The target is a thioredoxin fold domain-containing protein from Verrucomicrobiota.

Target sequence: MKAVTYFAAFALSATALVSHAFAEPLQGWSGDLDKALAQAKAEHKAVLVEFTGSDWCPPCKMMRAEVFSKAEFVAAASKNYILVEIDMPKGDKQLAKKNQPTVEKYKVDGFPTVLLLDASGREFSRFYASKYPKTEDFLKHLADELDKKDLD

Starting minibinder: MPRFEDFYAYRKDDMWYFYDDETPTYFFFDEENIAPALEFAIENAKDEEERRYFQYIYESFLEEKRRRELA

Predicted structure:
């Protein structure tokens, strides 16, 4: 009885702390791609991965402020996508080192880059986030890319 | 922020590129999107050193844009 309650409370506490410790928090975004892929599979969603340089990249800073941090974007995008931020900051060498293998795996060559992955981690789209600087246009592009994937 | 020695802006195809030995290359696709992004970064810089860094990037962009208009 009490052991079951203790187990559930411990798991929730650990998960929440880890999620908020890795980067400047974007509400509704994860910093853990593997966890996001498992969640995408469980929820029958795709994954949106935003590769960014939060403390040095001007278009990344603008996209964060004008799109990715907005509640309306997160609510709409989260209907079909688990949201992941992979940050490569200059001011946090440990975070940059942690995320470098992911940048290399997906061969990301500049920022801000968005990858759209299916739940198995297979890329079906990539684009520069700053191409869609308005939330409406960004959301339309996400819907169009998902529609293209579903017709394959 | 350290001094730039190898930072520059250039255009290839429909994209603008910003190169710095210490940072990945930036990607933009037109001039109307680049200027707002740089102005935003300048306005929201955390200190004078960061503001001067983004101002230098913006000046490099404006100089390259001016050079293309005169060519």
């Amino acid at each position: 009885m009490k052991a079951v309650t203790y187990f559930a409370a411990f798991a929730l506490s650990a998960t929440a702390l880890v999620s908020h410790a890795f980067a400047e928090p974007l509400q509704g975004w994860s910093g853990d791609l593997d966890k996001a892929l498992a969640q995408a599979k469980a929820e029958h969603k795709a994954v949106l991965v935003e590769f960014t340089g939060s403390d040095w990249c001007p278009p990344c800073k603008m996209m964060r402020a004008e799109v990715f941090s907005k509640a309306e974007f997160v609510a709409a995008a989260s209907k079909n996508y688990i949201l992941v931020e992979i940050d490569m900051p200059k001011g946090d060498k440990q975070l940059a080192k942690k995320n470098q293998p992911t940048v290399e795996k997906y061969k990301v060559d500049g920022f801000p880059t968005v990858l759209l992955l299916d739940a198995s981690g297979r890329e079906f789209s990539r684009f520069y986030a700053s191409k869609y600087p308005k939330t409406e246009d960004f959301l339309k592009h996400l819907a169009d890319e998902l529609d293209k994937k579903d017709l394959d | 922020m350290p001094r730039f020695e190898d930072f520059y802006a250039y255009r290839k195809d429909d994209m603008w590129y910003f190169y710095d030995d210490e940072t990945p290359t930036y990607f933009f696709f037109d001039e109307e999107n680049i200027a707002p992004a740089l102005e935003f970064a300048i306005e929201n810089a955390k200190d004078e050193e960061e503001r001067r860094y983004f101002q230098y990037i913006y000046e490099s962009f404006l100089e390259e844009k001016r050079r293309r208009e005169l060519a």

All structures and outcomes here are computed rather than measured, with each edit judged by how a structure prediction model scores the interface.

## F40M+Y53M

Binder F40, in helix 1, rests against target K61, M62 and A65, while binder Y53 grazes target W56 and K90. What happens when both become methionine?

The result is a predicted loss, so the starting design remains the current lead. The mutant cannot be placed reliably on the target, leaving no contacts to explain why.

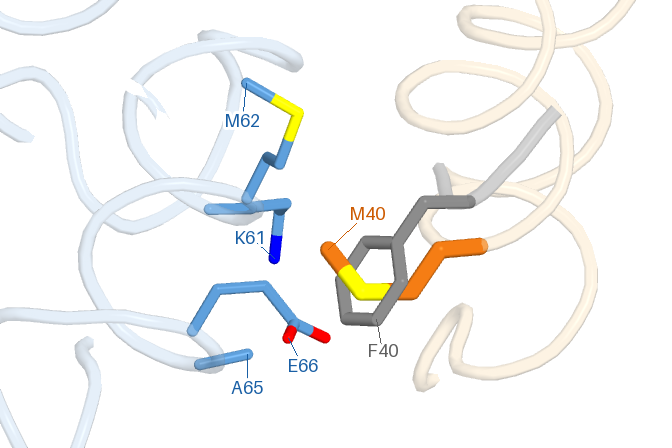
F40M beside target K61, M62, A65 and E66, with the old side chain gray, the new one orange and target residues blue. In every panel, a dashed line is a polar contact in that particular model; the text counts only contacts that most of the models share.

## A37T

Binder A37, also in helix 1, touches target P59 and M62. How does the larger threonine fare?

It is expected to help, and becomes the current lead. T37 also reaches target P58, perhaps filling the space better. Elsewhere, binder strand 3 gains backbone hydrogen bonds to target F111, and binder E50 forms a salt bridge with target K61.

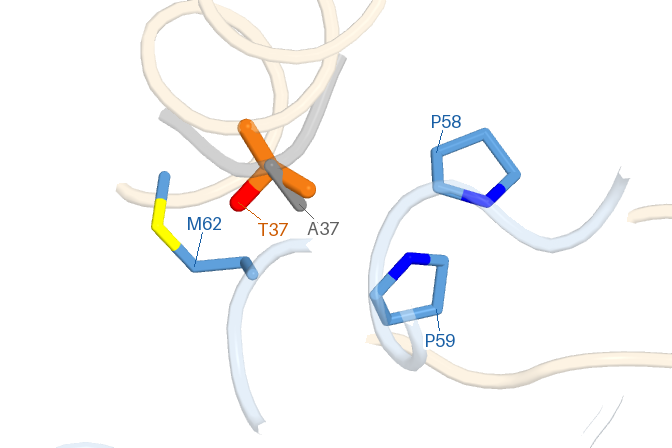
A37T with target P58, P59 and M62.

## F27L+N33M

In strand 3, binder F27 contacts target G110 and Y128 and hydrogen-bonds through its backbone to F111 and S130. Binder loop residue N33 brushes target P133. What do leucine and methionine do here?

They come out behind in the prediction. L27 keeps target F111 and Y128 but loses G110 and S130, and M33 only skims target M62. The lost contacts may matter, though either edit could be responsible.

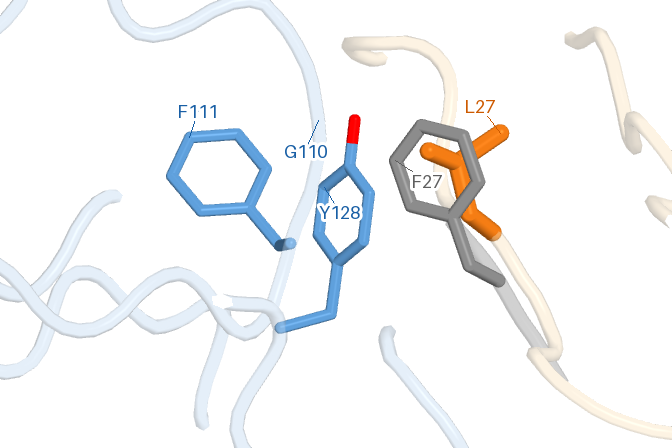
F27L with target G110, F111 and Y128.

## F29H+N33P

Binder F29, in strand 3, lies against target Y128 and K131, and binder N33 just reaches target P133. What if they become histidine and proline?

The predicted loss is large, and no dependable pose emerges. Histidine may be too polar, or proline may distort the loop, but there are no contacts to check.

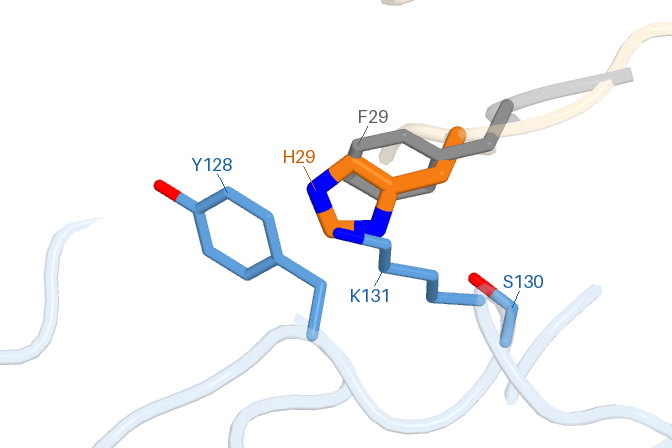
F29H near target Y128, S130 and K131.

## P24K+F40W

Binder P24, in strand 3, meets target W56 and F111, while binder F40 covers target K61, M62 and A65. What follows from lysine and tryptophan in their places?

A large predicted gain follows, and both edits join the current lead. K24 has no stable target partner, while W40 keeps the old contacts and hydrogen-bonds to target E66. The pose shifts: binder T25 loses its backbone bond to target F111, but binder D20 meets target W56 and forms a salt bridge with K90. Removing proline may let the strand settle differently, although this mutant cannot separate the edits.

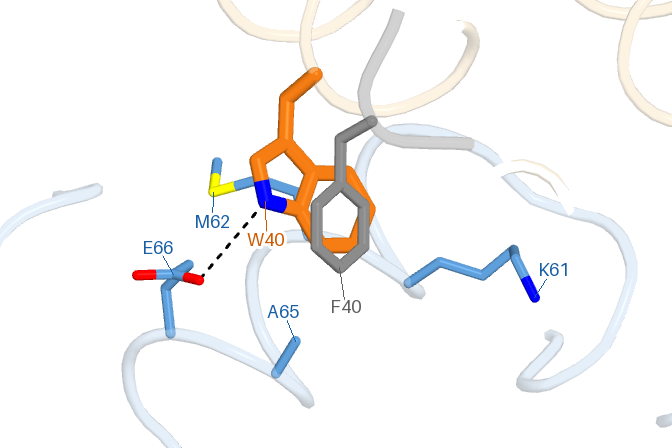
F40W with target K61, M62, A65 and E66.

## T25I+E50I

Binder T25 sits against target W56 and F111, and binder E50, in helix 2, pairs with target K61. Does isoleucine at both positions change anything?

The prediction hardly moves, and the current lead stays. I25 adds target M88 and G110, while I50 gives up the salt bridge. Extra nonpolar contact may offset the lost charge pair.

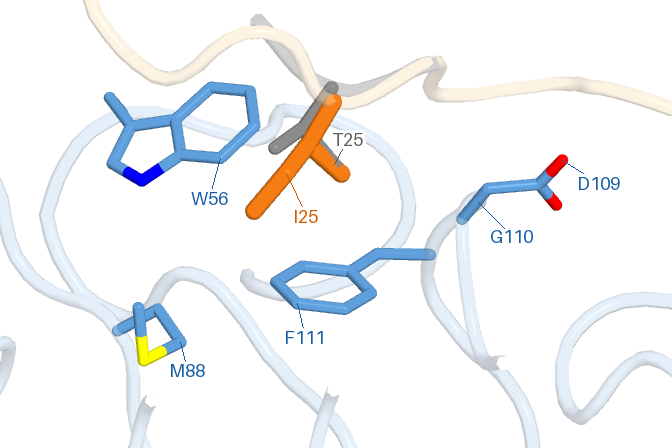
T25I among target W56, M88, D109, G110 and F111.

## M15F+F28H

Binder M15, in strand 2, touches target Y128. Binder F28 lies among target G110, F111, P112 and Y128, with a backbone bond to F111. How do phenylalanine at 15 and histidine at 28 compare?

This mutant is superior by the score and becomes the current lead. H28 preserves the packing and adds hydrogen bonds to target T113 and the backbone of G110 and F111. F15 spans target Y128 and K131, and binder Y17 and D30 gain bonds to target Y128 and S130, respectively. Histidine plausibly suits a site that accepts a ring yet offers polar partners, but F15 may contribute too.

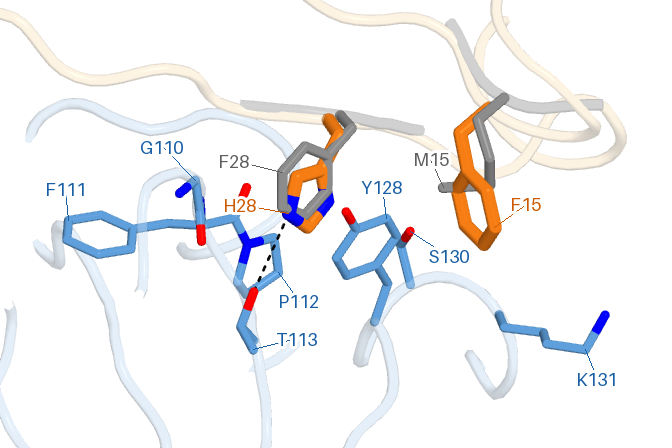
F28H+M15F with target G110, F111, P112, T113, Y128, S130 and K131.

## F29N+Y53M

Binder F29 now rests on target P58 and P59, while binder Y53, in helix 2, grazes target W56 and K90. What should asparagine and methionine do?

Together they are expected to hurt. N29 leaves the prolines and hydrogen-bonds to target S130, which loses its bonds to binder D30 and N33. M53 only brushes target W56. A small amide is probably a poor substitute for a ring against prolines.

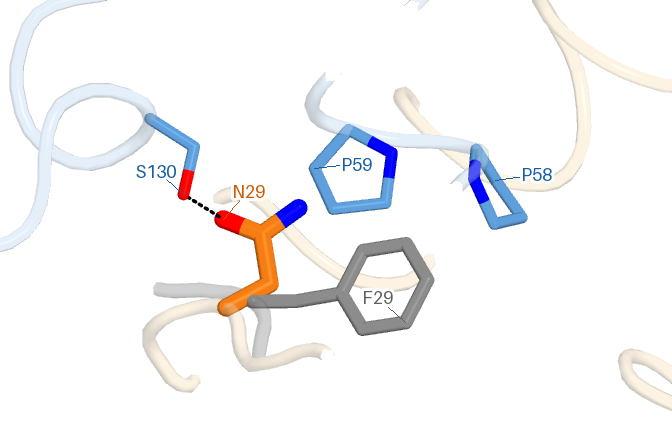
F29N with target P58, P59 and S130.

## D30N+E50Q

Binder D30 touches target K131 and bonds through its backbone to S130, while binder E50 pairs with target K61. Does neutralizing both acids matter?

The prediction is about level, and neither edit is kept. N30 retains both partners, and Q50 hydrogen-bonds to the backbone of target D55 instead. Neither charge appears essential.

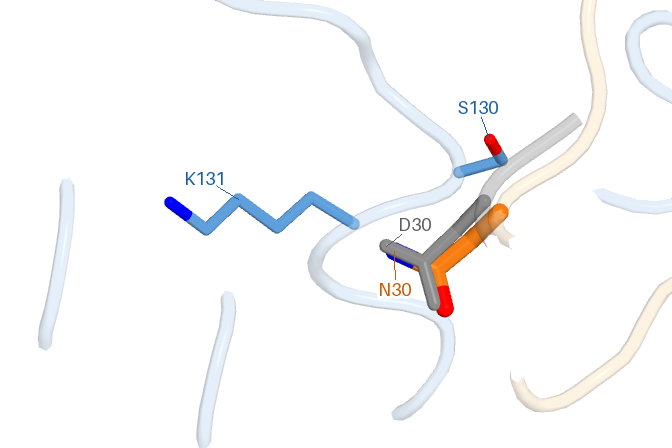
D30N beside target S130 and K131.

## W40F

Binder W40 covers target K61, M62 and A65, now without the E66 bond. What happens if phenylalanine returns?

There is little predicted change, so W40 stays. F40 covers the same residues, suggesting that either ring suffices. This hints that P24K mattered in the earlier gain, though other edits have intervened.

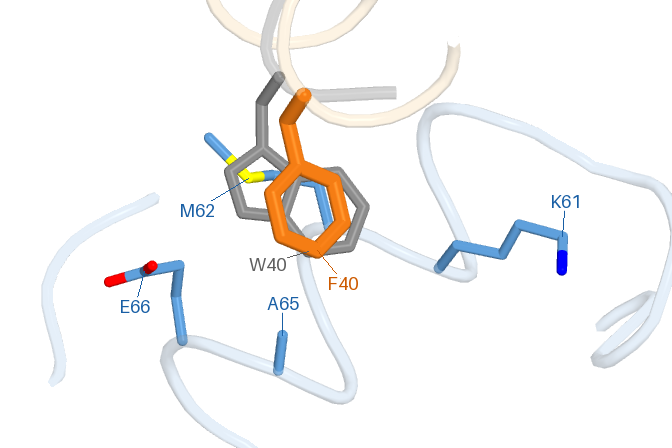
W40F with target K61, M62, A65 and E66.

## Y26R+D30N

Binder Y26 pairs backbone to backbone with target F111, and binder D30 meets target S130 and K131. Where do arginine and asparagine leave the design?

They leave it roughly tied with the current lead, which stands. Both positions keep their backbone bonds, which may explain the tolerance for different side chains.

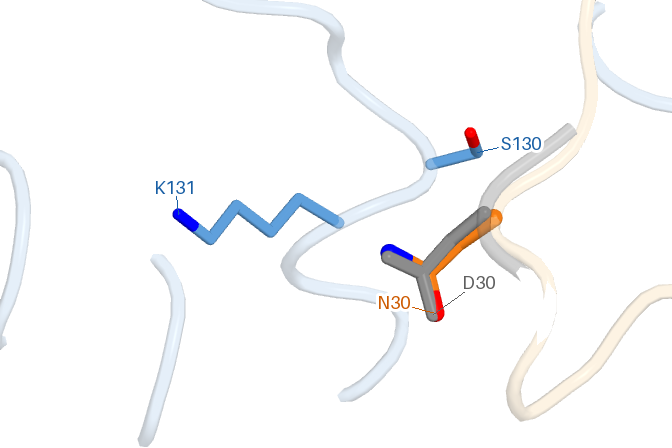
D30N with target S130 and K131.

## F27M+D30N

Binder F27 now lies over target W56, P58 and P59, with binder D30 still at target S130 and K131. What about methionine at 27 alongside asparagine at 30?

The score is essentially unchanged, and the edits are set aside. M27 touches target W56, C57 and P59, while N30 hydrogen-bonds to the backbone of target S130. A flexible nonpolar chain seems able to replace this ring.

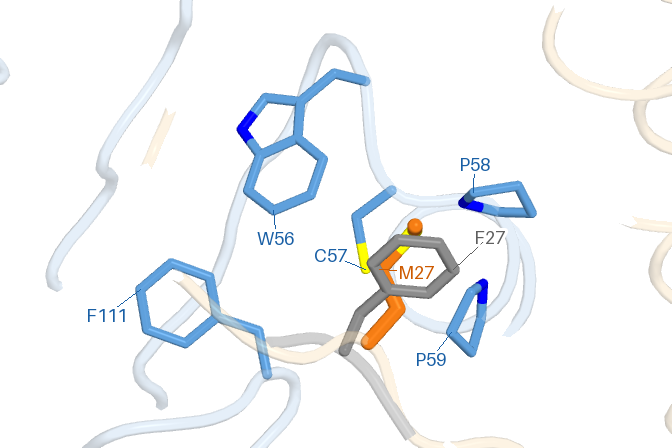
F27M among target W56, C57, P58, P59 and F111.

## F15I+F29T

Binder F15 contacts target Y128 and K131, and binder F29 covers target P58 and P59. How do smaller, branched side chains perform?

The mutant is expected to be a much weaker binder. I15 keeps only target Y128, and T29 trades the prolines for a hydrogen bond to target S130. As with N29, that bond seems poor compensation, although the loss of either ring could contribute.

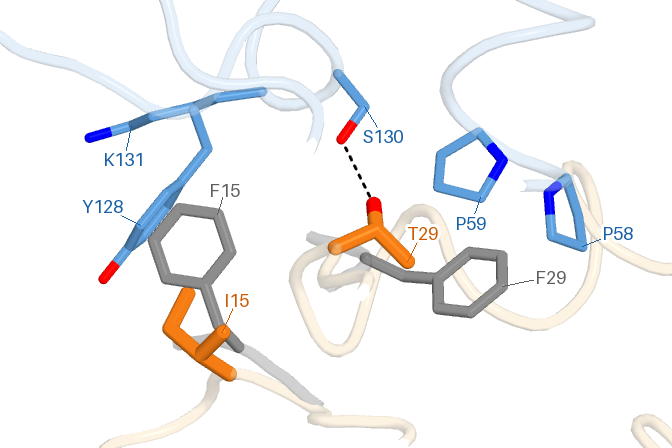
F29T+F15I with target P58, P59, Y128, S130 and K131.

## L38T+F54Y

Binder L38, in helix 1, lightly touches target P58, and binder F54, in helix 2, leans on target P58 and K61. What if both positions carry a hydroxyl?

The mutant comes out far behind in the prediction. T38 has no lasting target contact, while Y54 keeps target P58 and hydrogen-bonds to K61. These modest changes hardly explain the drop; the added polarity may disturb the binder's own packing.

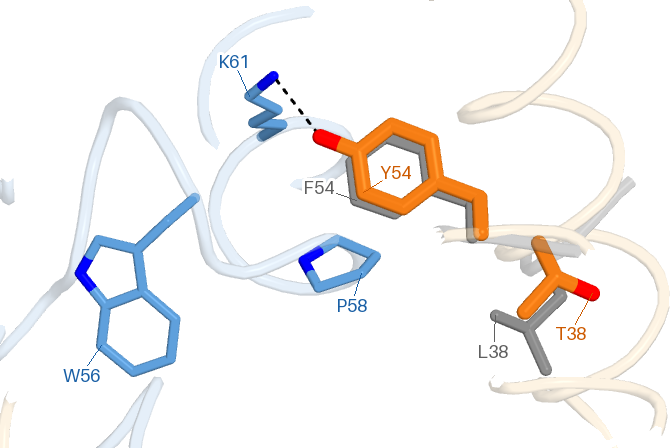
F54Y+L38T near target W56, P58 and K61.

## F29Y+N33Q

Binder F29 sits on target P58 and P59, while binder N33 touches target P133 and bonds to the backbone of S130. How much do two conservative edits matter?

The pair is far inferior by the score. Y29 keeps the prolines and Q33 keeps target P133, but the S130 bond disappears. Glutamine may be too long for that bond, or tyrosine's hydroxyl may fit poorly.

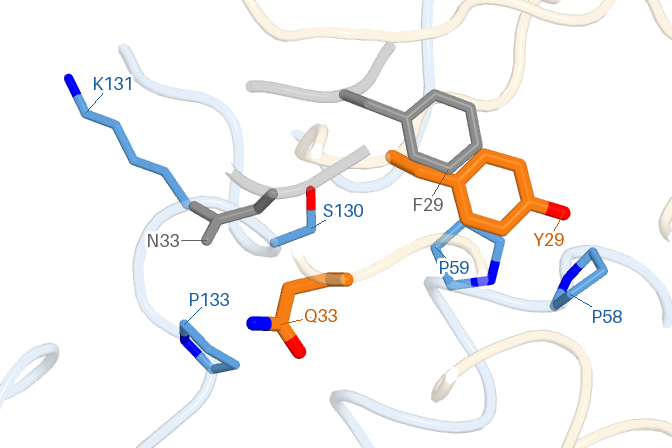
F29Y+N33Q with target P58, P59, S130, K131 and P133.

## D6K

Binder D6 lies in a loop with no persistent target contact. Does reversing its charge register?

It makes no appreciable predicted difference and is not adopted. K6 also lacks a target partner, the likely reason.

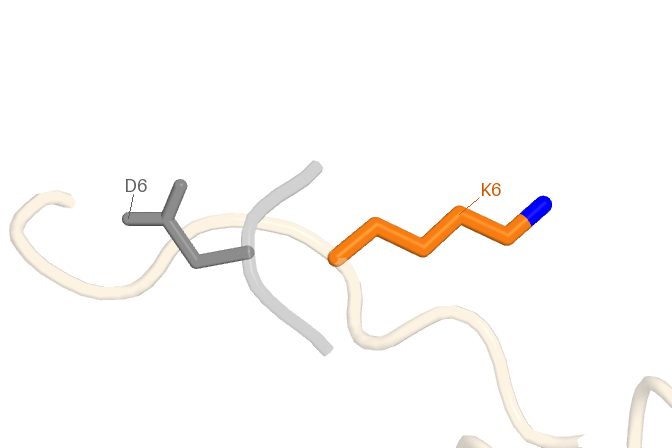
D6K, with the old binder laid onto the new pose and no target residue close enough to draw.

## What the target wants

The best design carries M15F+P24K+F28H+A37T+F40W and is expected to be a much stronger binder than the starting design.

Final sequence: MPRFEDFYAYRKDDFWYFYDDETKTYFHFDEENIAPTLEWAIENAKDEEERRYFQYIYESFLEEKRRRELA

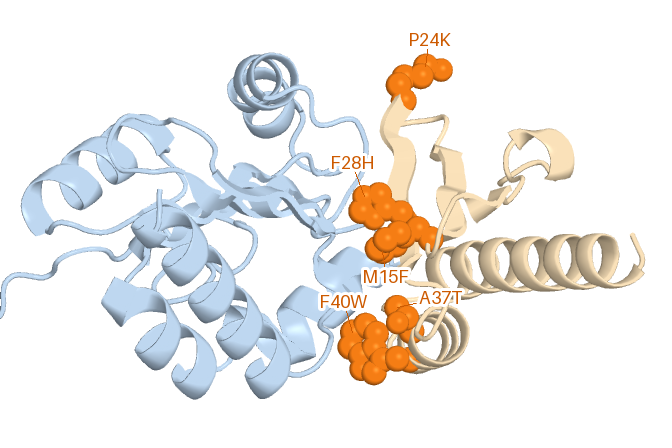
The final complex, with the target pale blue, the binder pale orange and side chains that differ from the start as orange spheres.

The predictions favor a binder strand that pairs with the backbone of target F111 through positions 26 and 28. Histidine at 28 supplies both packing and hydrogen bonds, and is favored together with F15 against target Y128 and K131.

Target W56, P58 and P59 appear to want nonpolar cover: phenylalanine or methionine at binder 27, and phenylalanine at 29 and 54. Near target M62, the predictions favor threonine over alanine at binder 37 and accept either phenylalanine or tryptophan at 40. The favored pose also has lysine rather than proline at binder 24, binder D20 and E22 paired with target K90, and binder N33 bonded to target S130.

Binder positions 6, 25, 26, 30 and 50 tolerate the edits tried. The predictions argue against replacing binder F29 or N33, or making 38 and 54 more polar together, although all that evidence comes from paired edits. Against this target, a new hydrogen bond looks most useful when the existing packing survives.